# A nanobody against a hemerythrin-like protein

The surface this nanobody covers is mostly helical, with a short loop between the helices, and it mixes acidic side chains with aromatic and aliphatic ones. It belongs to a hemerythrin-like domain-containing protein from Betaproteobacteria. Every structure and every effect on binding described here is computed, and none is measured.

Target sequence: MAVRVHWDNNYDTGVEVVDARHRQIVAHCNALADCIDHPEGGAAGDRQFDETLAVLMALARESFSIKEVLLAEGGSHEVDDLRFEGEEFDFLASEIMTTENFERIELQSFLALWWRGHLVGAANKFRSLGRQRSVVSDRQ

Starting nanobody: QVQLQESGGGLVQAGGSLRLSCAASGSTLPIKRGGWYRQAPGKQREFVAISTGDLTLHAGSVKGRFTISRDNAKNTVYLQMNSLEPEDTAVYYCNVRIGRSEYWGQGTQVTVSA

Backbone model:
């Protein structure tokens, strides 16, 4: 069954550019769910899903790039963990997309569930960075 | 050093069930991703199932018959295999990610007779 993500305050990182991109990713996960729940027939339906998926994947790449830069510039000790999460996302998406008998619902469910879990982890990383920088500033 | 202990394979008649286990020892870190792959004679290794975070994924050929699960307290990954078919005959490999490293099991033979 298609999975929808409802925005939760726990997803907020407090960094506007990150939160804006995360909201776009959630919106596209839900747009894919709409394609599954309210499909258009034939080639038009196939194009709509594929186009929405392509935008989502581009947003995902951009999101990891931005978060990596911000955590690295902020001196976060968690930047390598973020890089590994990006690699895991690419690995898992590739496994689903190349698996025999791939179904659109399985890809949509993966994207929605993976990003829901990632949003919580990302919020924790950016909140942790804020605390780390506050402690260093106080000691100056 | 991290070591994987795979168990639960063997010979079973078609329609039967097996439960594979893969226990990780030698690390204080939990399994971040657990997975099962299989390789039949003369074929390339293929994806069977993955468990990471709240997500579980199963290959289409085993969906509804196989179920991956994890026990984080025991650092163990399981594969419950039901309604086994001769086409499921293969060596099954556990793959886990702990921290920033990946580990592979030695492989466990599963043979399903007609």
């Amino acid at each position: 069954m298609a999975v929808r993500v409802h925005w939760d305050n726990n997803y907020d990182t407090g960094v506007e550019v990150v939160d804006a991109r995360h909201r776009q990713i959630v919106a596209h996960c839900n747009a894919l769910a709409d394609c599954i729940d309210h499909p258009e027939g034939g080639a038009a339906g196939d194009r709509q899903f594929d186009e929405t998926l392509a935008v989502l994947m581009a947003l995902a790449r951009e999101s990891f790039s931005i978060k990596e830069v911000l955590l690295a510039e902020g001196g976060s000790h968690e930047v390598d963990d973020l890089r590994f999460e990006g690699e895991e996302f690419d690995f898992l998406a590739s496994e689903i997309m190349t698996t025999e008998n791939f179904e659109r619902i399985e890809l949509q469910s993966f994207l929605a569930l993976w990003w829901r879990g990632h949003l919580v982890g990302a919020a924790n990383k950016f909140r942790s960075l804020g605390r780390q920088r506050s402690v260093v500033s106080d000691r100056q | 050093q991290v070591q994987l202990q795979e168990s639960g394979g063997g010979l079973v008649q078609a329609g039967g069930s097996l439960r594979l286990s893969c226990a990780a020892s030698g690390s204080t870190l939990p399994i971040k991703r657990g997975g099962w792959y299989r390789q039949a004679p003369g074929k390339q290794r293929e994806f069977v199932a993955i468990s990471t975070g709240d997500l579980t994924l199963h290959a289409g050929s085993v969906k509804g018959r196989f179920t991956i699960s994890r026990d984080n307290a025991k650092n163990t990954v399981y594969l419950q295999m039901n309604s086994l078919e001769p086409e499921d005959t293969a060596v099954y490999y556990c793959n886990v990610r702990i921290g920033r490293s990946e580990y592979w099991g030695q492989g466990t033979q599963v043979t399903v007779s007609a």

Residues are numbered sequentially along each chain, not by an antibody scheme. All mutations are in the binder. Each variant is built on and compared with the current lead, the best design so far.

In the starting model, the binder's R33 (CDR1) and R97 (CDR3) form salt bridges with the target's E88, while R100 (CDR3) pairs with the target's D80. In CDR2, I50, L55 and L57 rest on the target's hydrophobic residues.

## CDR3 and the other binding loops

How does R100I affect the predicted favourability of binding? It goes down. The arginine lies against the target's F84 and pairs with D80, whereas the isoleucine variant cannot be placed reliably on the target. Isoleucine could suit an aromatic ring, but it has nothing to offer a carboxylate.

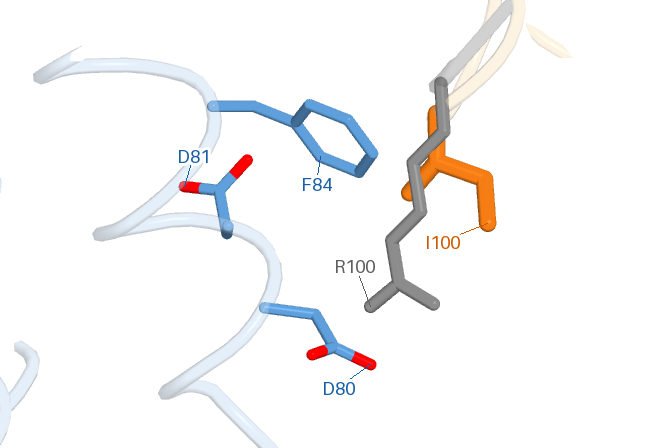
R100I beside the target's D80, D81 and F84, with the old side chain gray, the new one orange and target residues blue. Dashes in these pictures mark polar contacts in a single prediction; some don't hold up in repeat predictions, and the text doesn't count them.

Is R100L likely to strengthen binding? No, it probably weakens it. Leucine branches differently from isoleucine but is equally unable to pair with the target's D80, and the binder's placement is again uncertain. The two results suggest that this position needs some polar character.

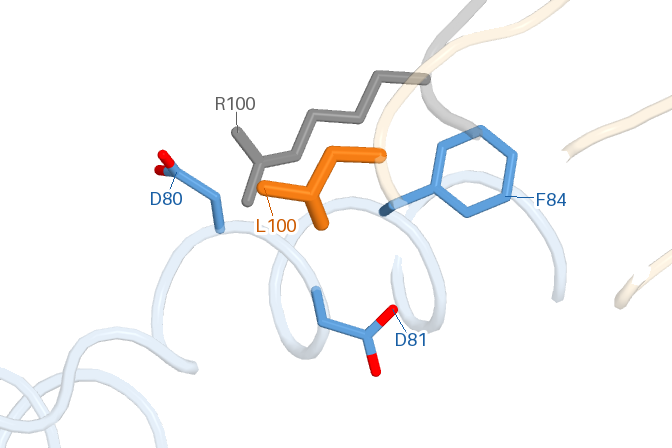
R100L near the target's D80, D81 and F84.

If T52S and R97K go into the binder, is the modelled complex more or less stable? About equally stable. In CDR2, serine only grazes the target's L92, as threonine does. K97 packs less against the target's E88 but keeps the salt bridge and the contact with F84. These conservative mutations appear tolerated together, though neither is carried forward.

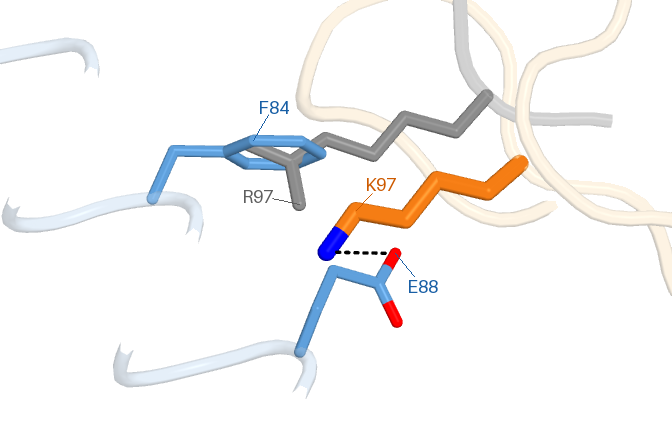
R97K with the target's F84 and E88.

If L57E and R97F are the only differences from the current lead, does predicted binding stay the same? No, it falls sharply, and no dependable arrangement emerges. L57E puts a charge where leucine meets the target's hydrophobic I96 and F110, while R97F removes a partner for its E88. Either could be responsible.

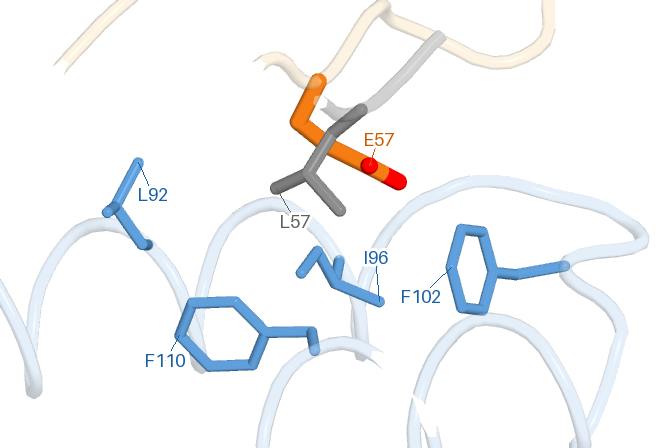
L57E among the target's L92, I96, F102 and F110.

What does S101N, in CDR3, do to the computed favourability of binding? It leaves it essentially unchanged. Neither serine nor asparagine makes a lasting contact with the target, so exchanging one small polar residue for another probably matters little. The starting design remains the current lead.

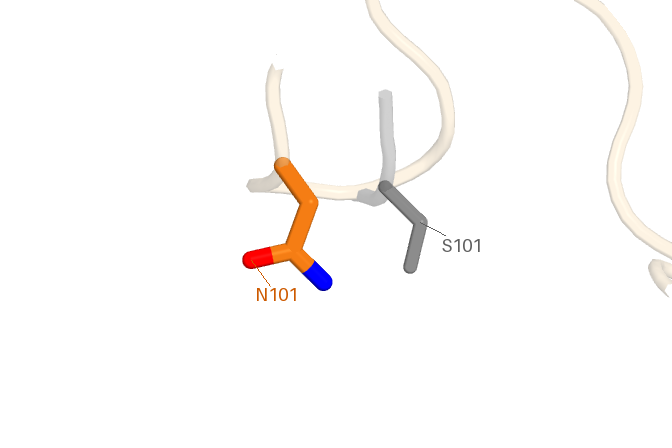
S101N, with no target residue close enough to be drawn.

Are R33H and R97N together likely to strengthen binding? No, they probably weaken it greatly. Both arginines form salt bridges with the target's E88, and they also touch F91 and F84, respectively. Their replacements are shorter and largely uncharged, and the model finds no clear way to dock the variant. Losing both interactions at once may be the cause.

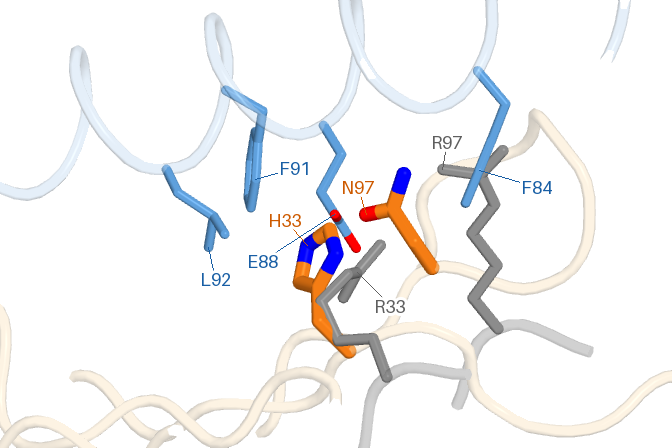
R33H and R97N with the target's F84, E88, F91 and L92.

## CDR1 and the acidic helix

With K32T and R33S in the binder, is the predicted complex more or less stable? Less stable, and its geometry is in doubt. K32 has no persistent contact to lose, while R33 engages the target's E88 and F91. Serine is probably too short to cover that surface, although the effects of the two mutations cannot be separated.

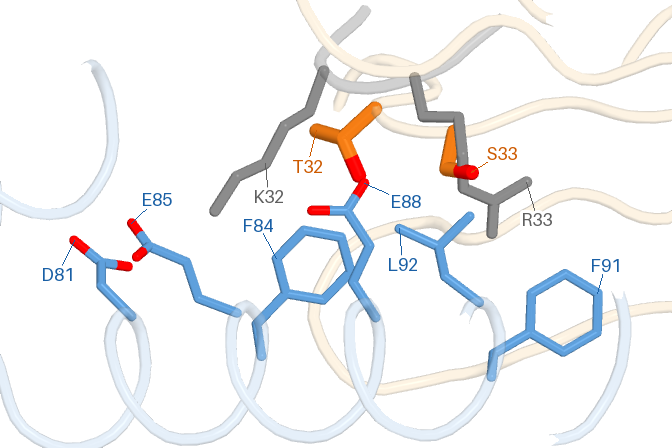
K32T and R33S near the target's D81, F84, E85, E88, F91 and L92.

If only K32P and T52G change, is binding expected to stay the same? No, it is expected to decrease, and the binder has no well-defined position. The original residues hardly touch the target, so contacts do not explain this. Proline restricts a backbone and glycine loosens it, which may alter the shapes of the loops.

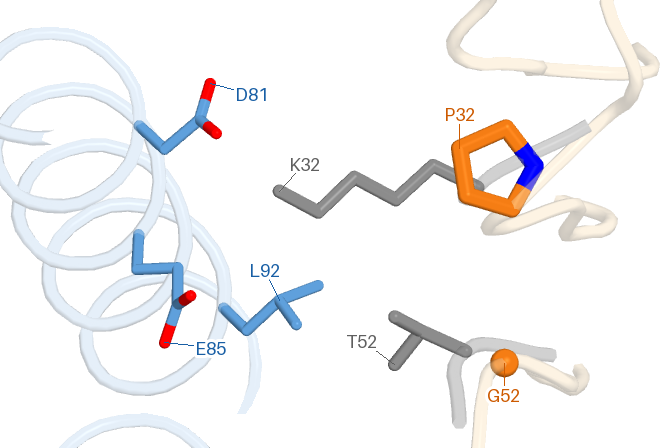
K32P and T52G near the target's D81, E85 and L92.

How do R33M and R100H affect the predicted favourability of binding? It goes up a great deal. Methionine gives up the salt bridge to the target's E88 but still packs against E88 and F91, and adds L92. Its flexible, nonpolar chain plausibly suits this partly hydrophobic patch. Histidine leaves the target's D80, stays against F84 and forms a hydrogen bond with E87.

The rest of the binder adjusts too. I50 reaches the target's F91, and T52 meets F110 and hydrogen-bonds to E88, while the salt bridges from K63 to the target's E106 and from R97 to E88 disappear. The gain belongs to the pair of mutations, and both are carried forward in the new lead.

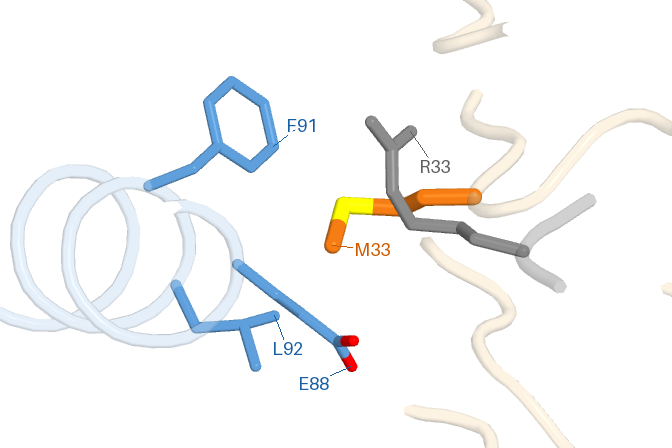
R33M with the target's E88, F91 and L92.

Are M33W and T52L likely to tighten binding? No, they probably weaken it severely, leaving no trustworthy model of the complex. Tryptophan is much bulkier than the methionine lying against the target's E88, F91 and L92, and leucine cannot make threonine's hydrogen bond to E88. Crowding, the missing bond or both could be at work.

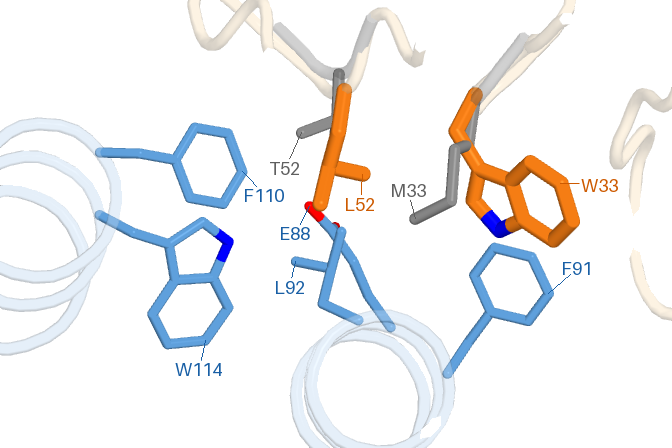
M33W and T52L, laid onto the earlier design's pose, with the target's E88, F91, L92, F110 and W114.

## CDR2 and the hydrophobic patch

If L57T goes into the binder, is the modelled complex more or less stable? Much less stable. In the current lead, L57 nestles among the target's F102, E106, L107 and F110, and with threonine the binder no longer settles convincingly. A shorter, more polar side chain probably fills this mostly nonpolar site poorly.

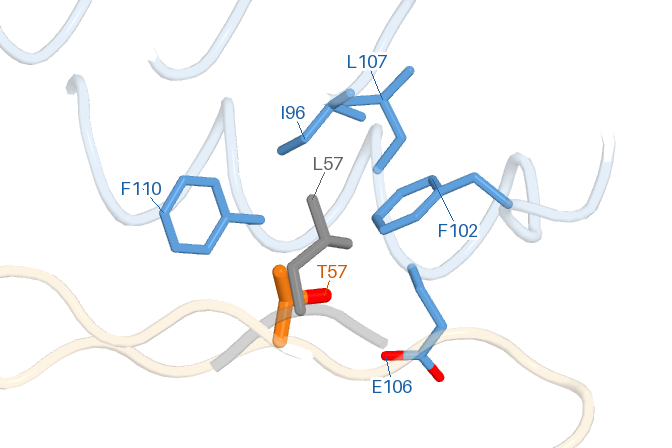
L57T among the target's I96, F102, E106, L107 and F110.

If T56V is the only difference, does predicted binding hold steady? No, it drops steeply. Threonine only brushes the target's E106 and F110, and valine makes no consistent contact, so the local change explains little.

Elsewhere, the binder's K32, Y37 and H100 gain contacts with the target's D81, F91 and D80, respectively. However, T52 leaves the target's F110, and the hydrogen bonds from the H58 backbone to E106 and from H100 to E87 are lost. Threonine and valine are similar in shape, so the hydroxyl may help hold CDR2 in position.

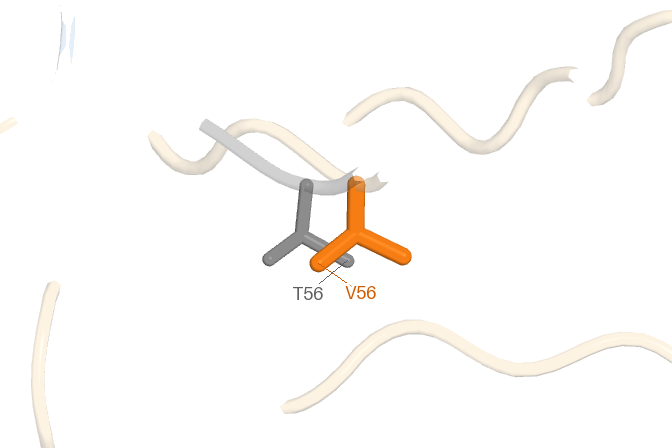
T56V, with no target residue near enough to be drawn.

How does I50V affect the computed favourability of binding? It goes far down. Isoleucine packs against the target's F91 and L92, whereas the valine variant yields no reliable placement. Valine is just one carbon smaller, which suggests that reach matters here as well as hydrophobicity.

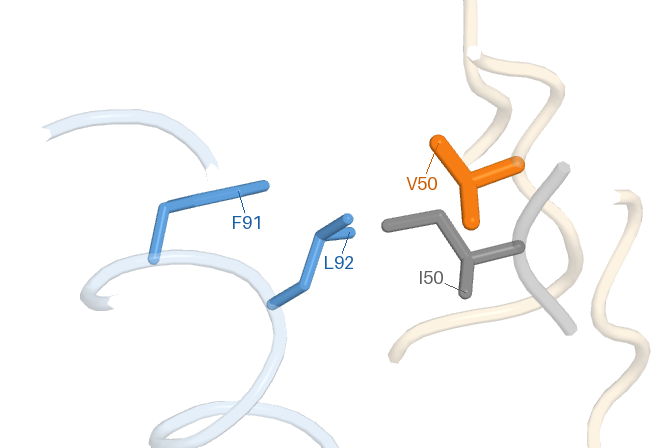
I50V with the target's F91 and L92.

Are T56D and L57G likely to strengthen binding? No, they probably weaken it greatly, and how the variant would sit is unclear. Glycine removes the side chain that meets the target's F102, L107 and F110, and aspartate brings a negative charge near its E106. Both are plausible costs, and this variant does not distinguish them.

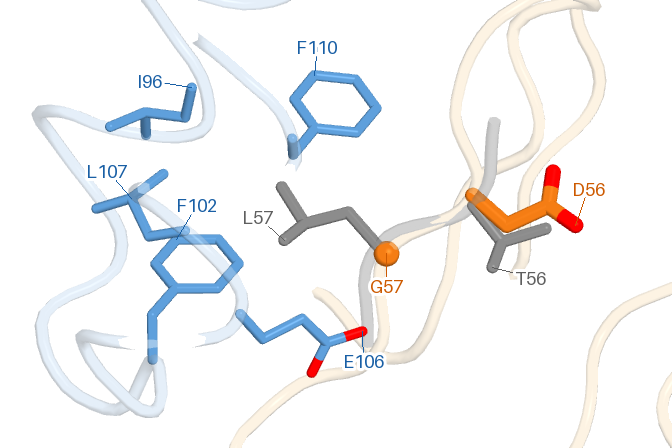
T56D and L57G, laid onto the earlier design's pose, with the target's I96, F102, E106, L107 and F110.

## Around the target's E88 and F91

With R97K in the binder, is the predicted complex more or less stable? More stable. In the current lead, R97 forms a salt bridge with the target's E87. Lysine instead packs against F91, and the binder's K63 regains its salt bridge with the target's E106. The slimmer side chain may fit better beside the ring.

This variant becomes the current lead. The same mutation, paired with T52S, made no clear difference to the starting design, so its value may depend on its neighbours.

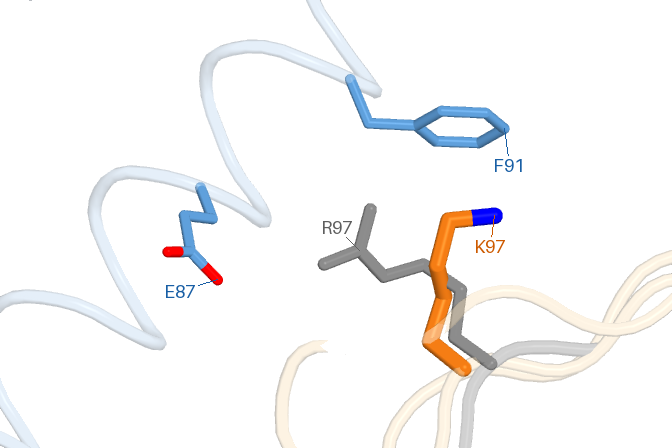
R97K with the target's E87 and F91.

If M33R is the only change, does modelled binding remain the same? No, it decreases greatly. Restoring arginine removes the methionine that rests on the target's E88, F91 and L92, and the docking becomes uncertain. Because it is made alone, this mutation shows that the current lead depends on M33, probably for its nonpolar fit.

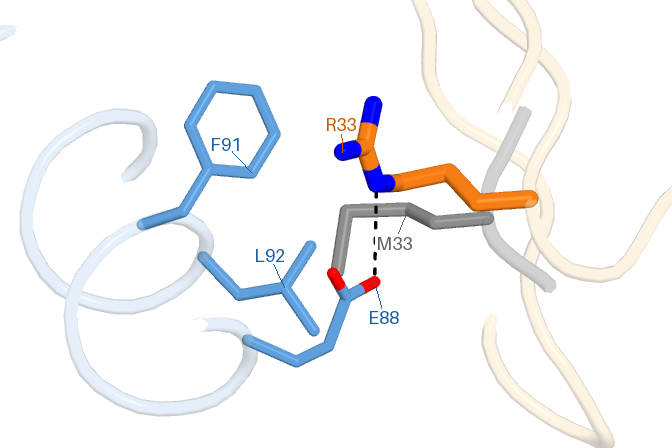
M33R with the target's E88, F91 and L92.

How do M33R and H100R together affect the predicted favourability of binding? It goes far down, with no dependable pose. The variant gives up both the methionine packing and histidine's hydrogen bond to the target's E87. Restoring R100 does not rescue R33, but since M33R is so costly alone, histidine's own contribution stays unresolved.

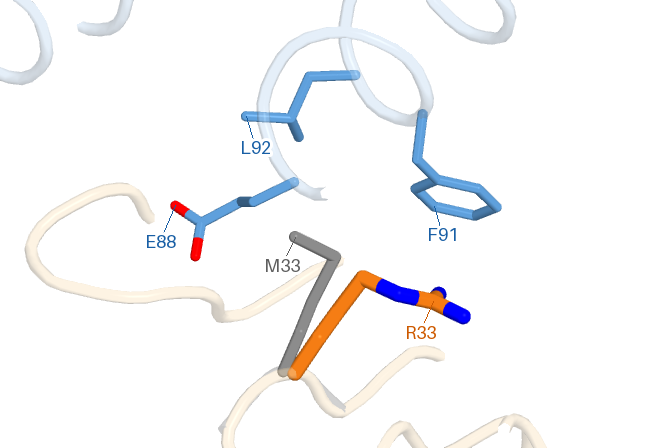
M33R, laid onto the earlier design's pose, with the target's E88, F91 and L92.

Is T52P likely to strengthen binding? No, it probably weakens it substantially. Proline still packs against the target's E88 and F110 but has no hydroxyl to bond with E88, and the binder's I50 and K97 both lose touch with the target's F91. The missing bond or a constrained backbone may shift the interface.

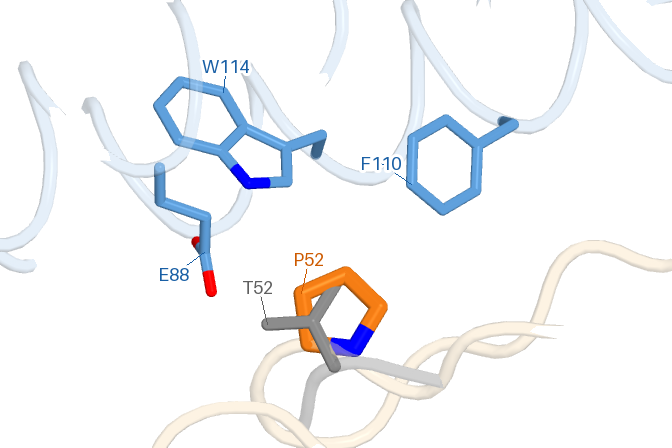
T52P with the target's E88, F110 and W114.

## The interface as a whole

The best design carries R33M, R97K and R100H. It is predicted to bind far better than the starting nanobody, with moderate confidence in the modelled interface.

Final nanobody: QVQLQESGGGLVQAGGSLRLSCAASGSTLPIKMGGWYRQAPGKQREFVAISTGDLTLHAGSVKGRFTISRDNAKNTVYLQMNSLEPEDTAVYYCNVKIGHSEYWGQGTQVTVSA

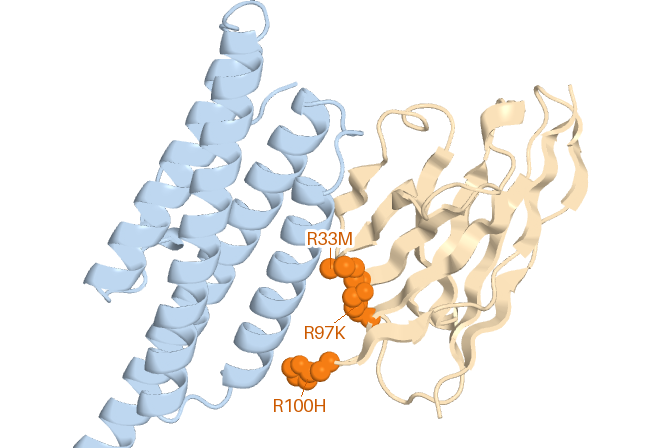
The whole final complex, with the target pale blue, the binder pale orange and the side chains that differ from the start as orange spheres.

The predictions favor well-fitted nonpolar side chains over the target's hydrophobic residues: the binder's M33 and I50 on F91 and L92, and its L57 among F102, L107 and F110. K97 adds packing on the target's F91. The binder's L55 also covers F110, L113 and W114, although it is never varied.

Around that core, the models favor polar partners for the target's glutamates, with T52 bonding to E88, H100 to E87 and K63 to E106. The framework contributes too, as Y37 bonds to the target's E95, F47 rests on F102, and G60 and S61 bond to N101.

The predictions argue against shortening I50 or L57, removing the hydroxyl of T52 or T56, and placing a purely aliphatic residue at position 100. They also disfavor arginine at position 33 in the final design: even beside a glutamate, this surface appears to prefer a close nonpolar fit to a salt bridge.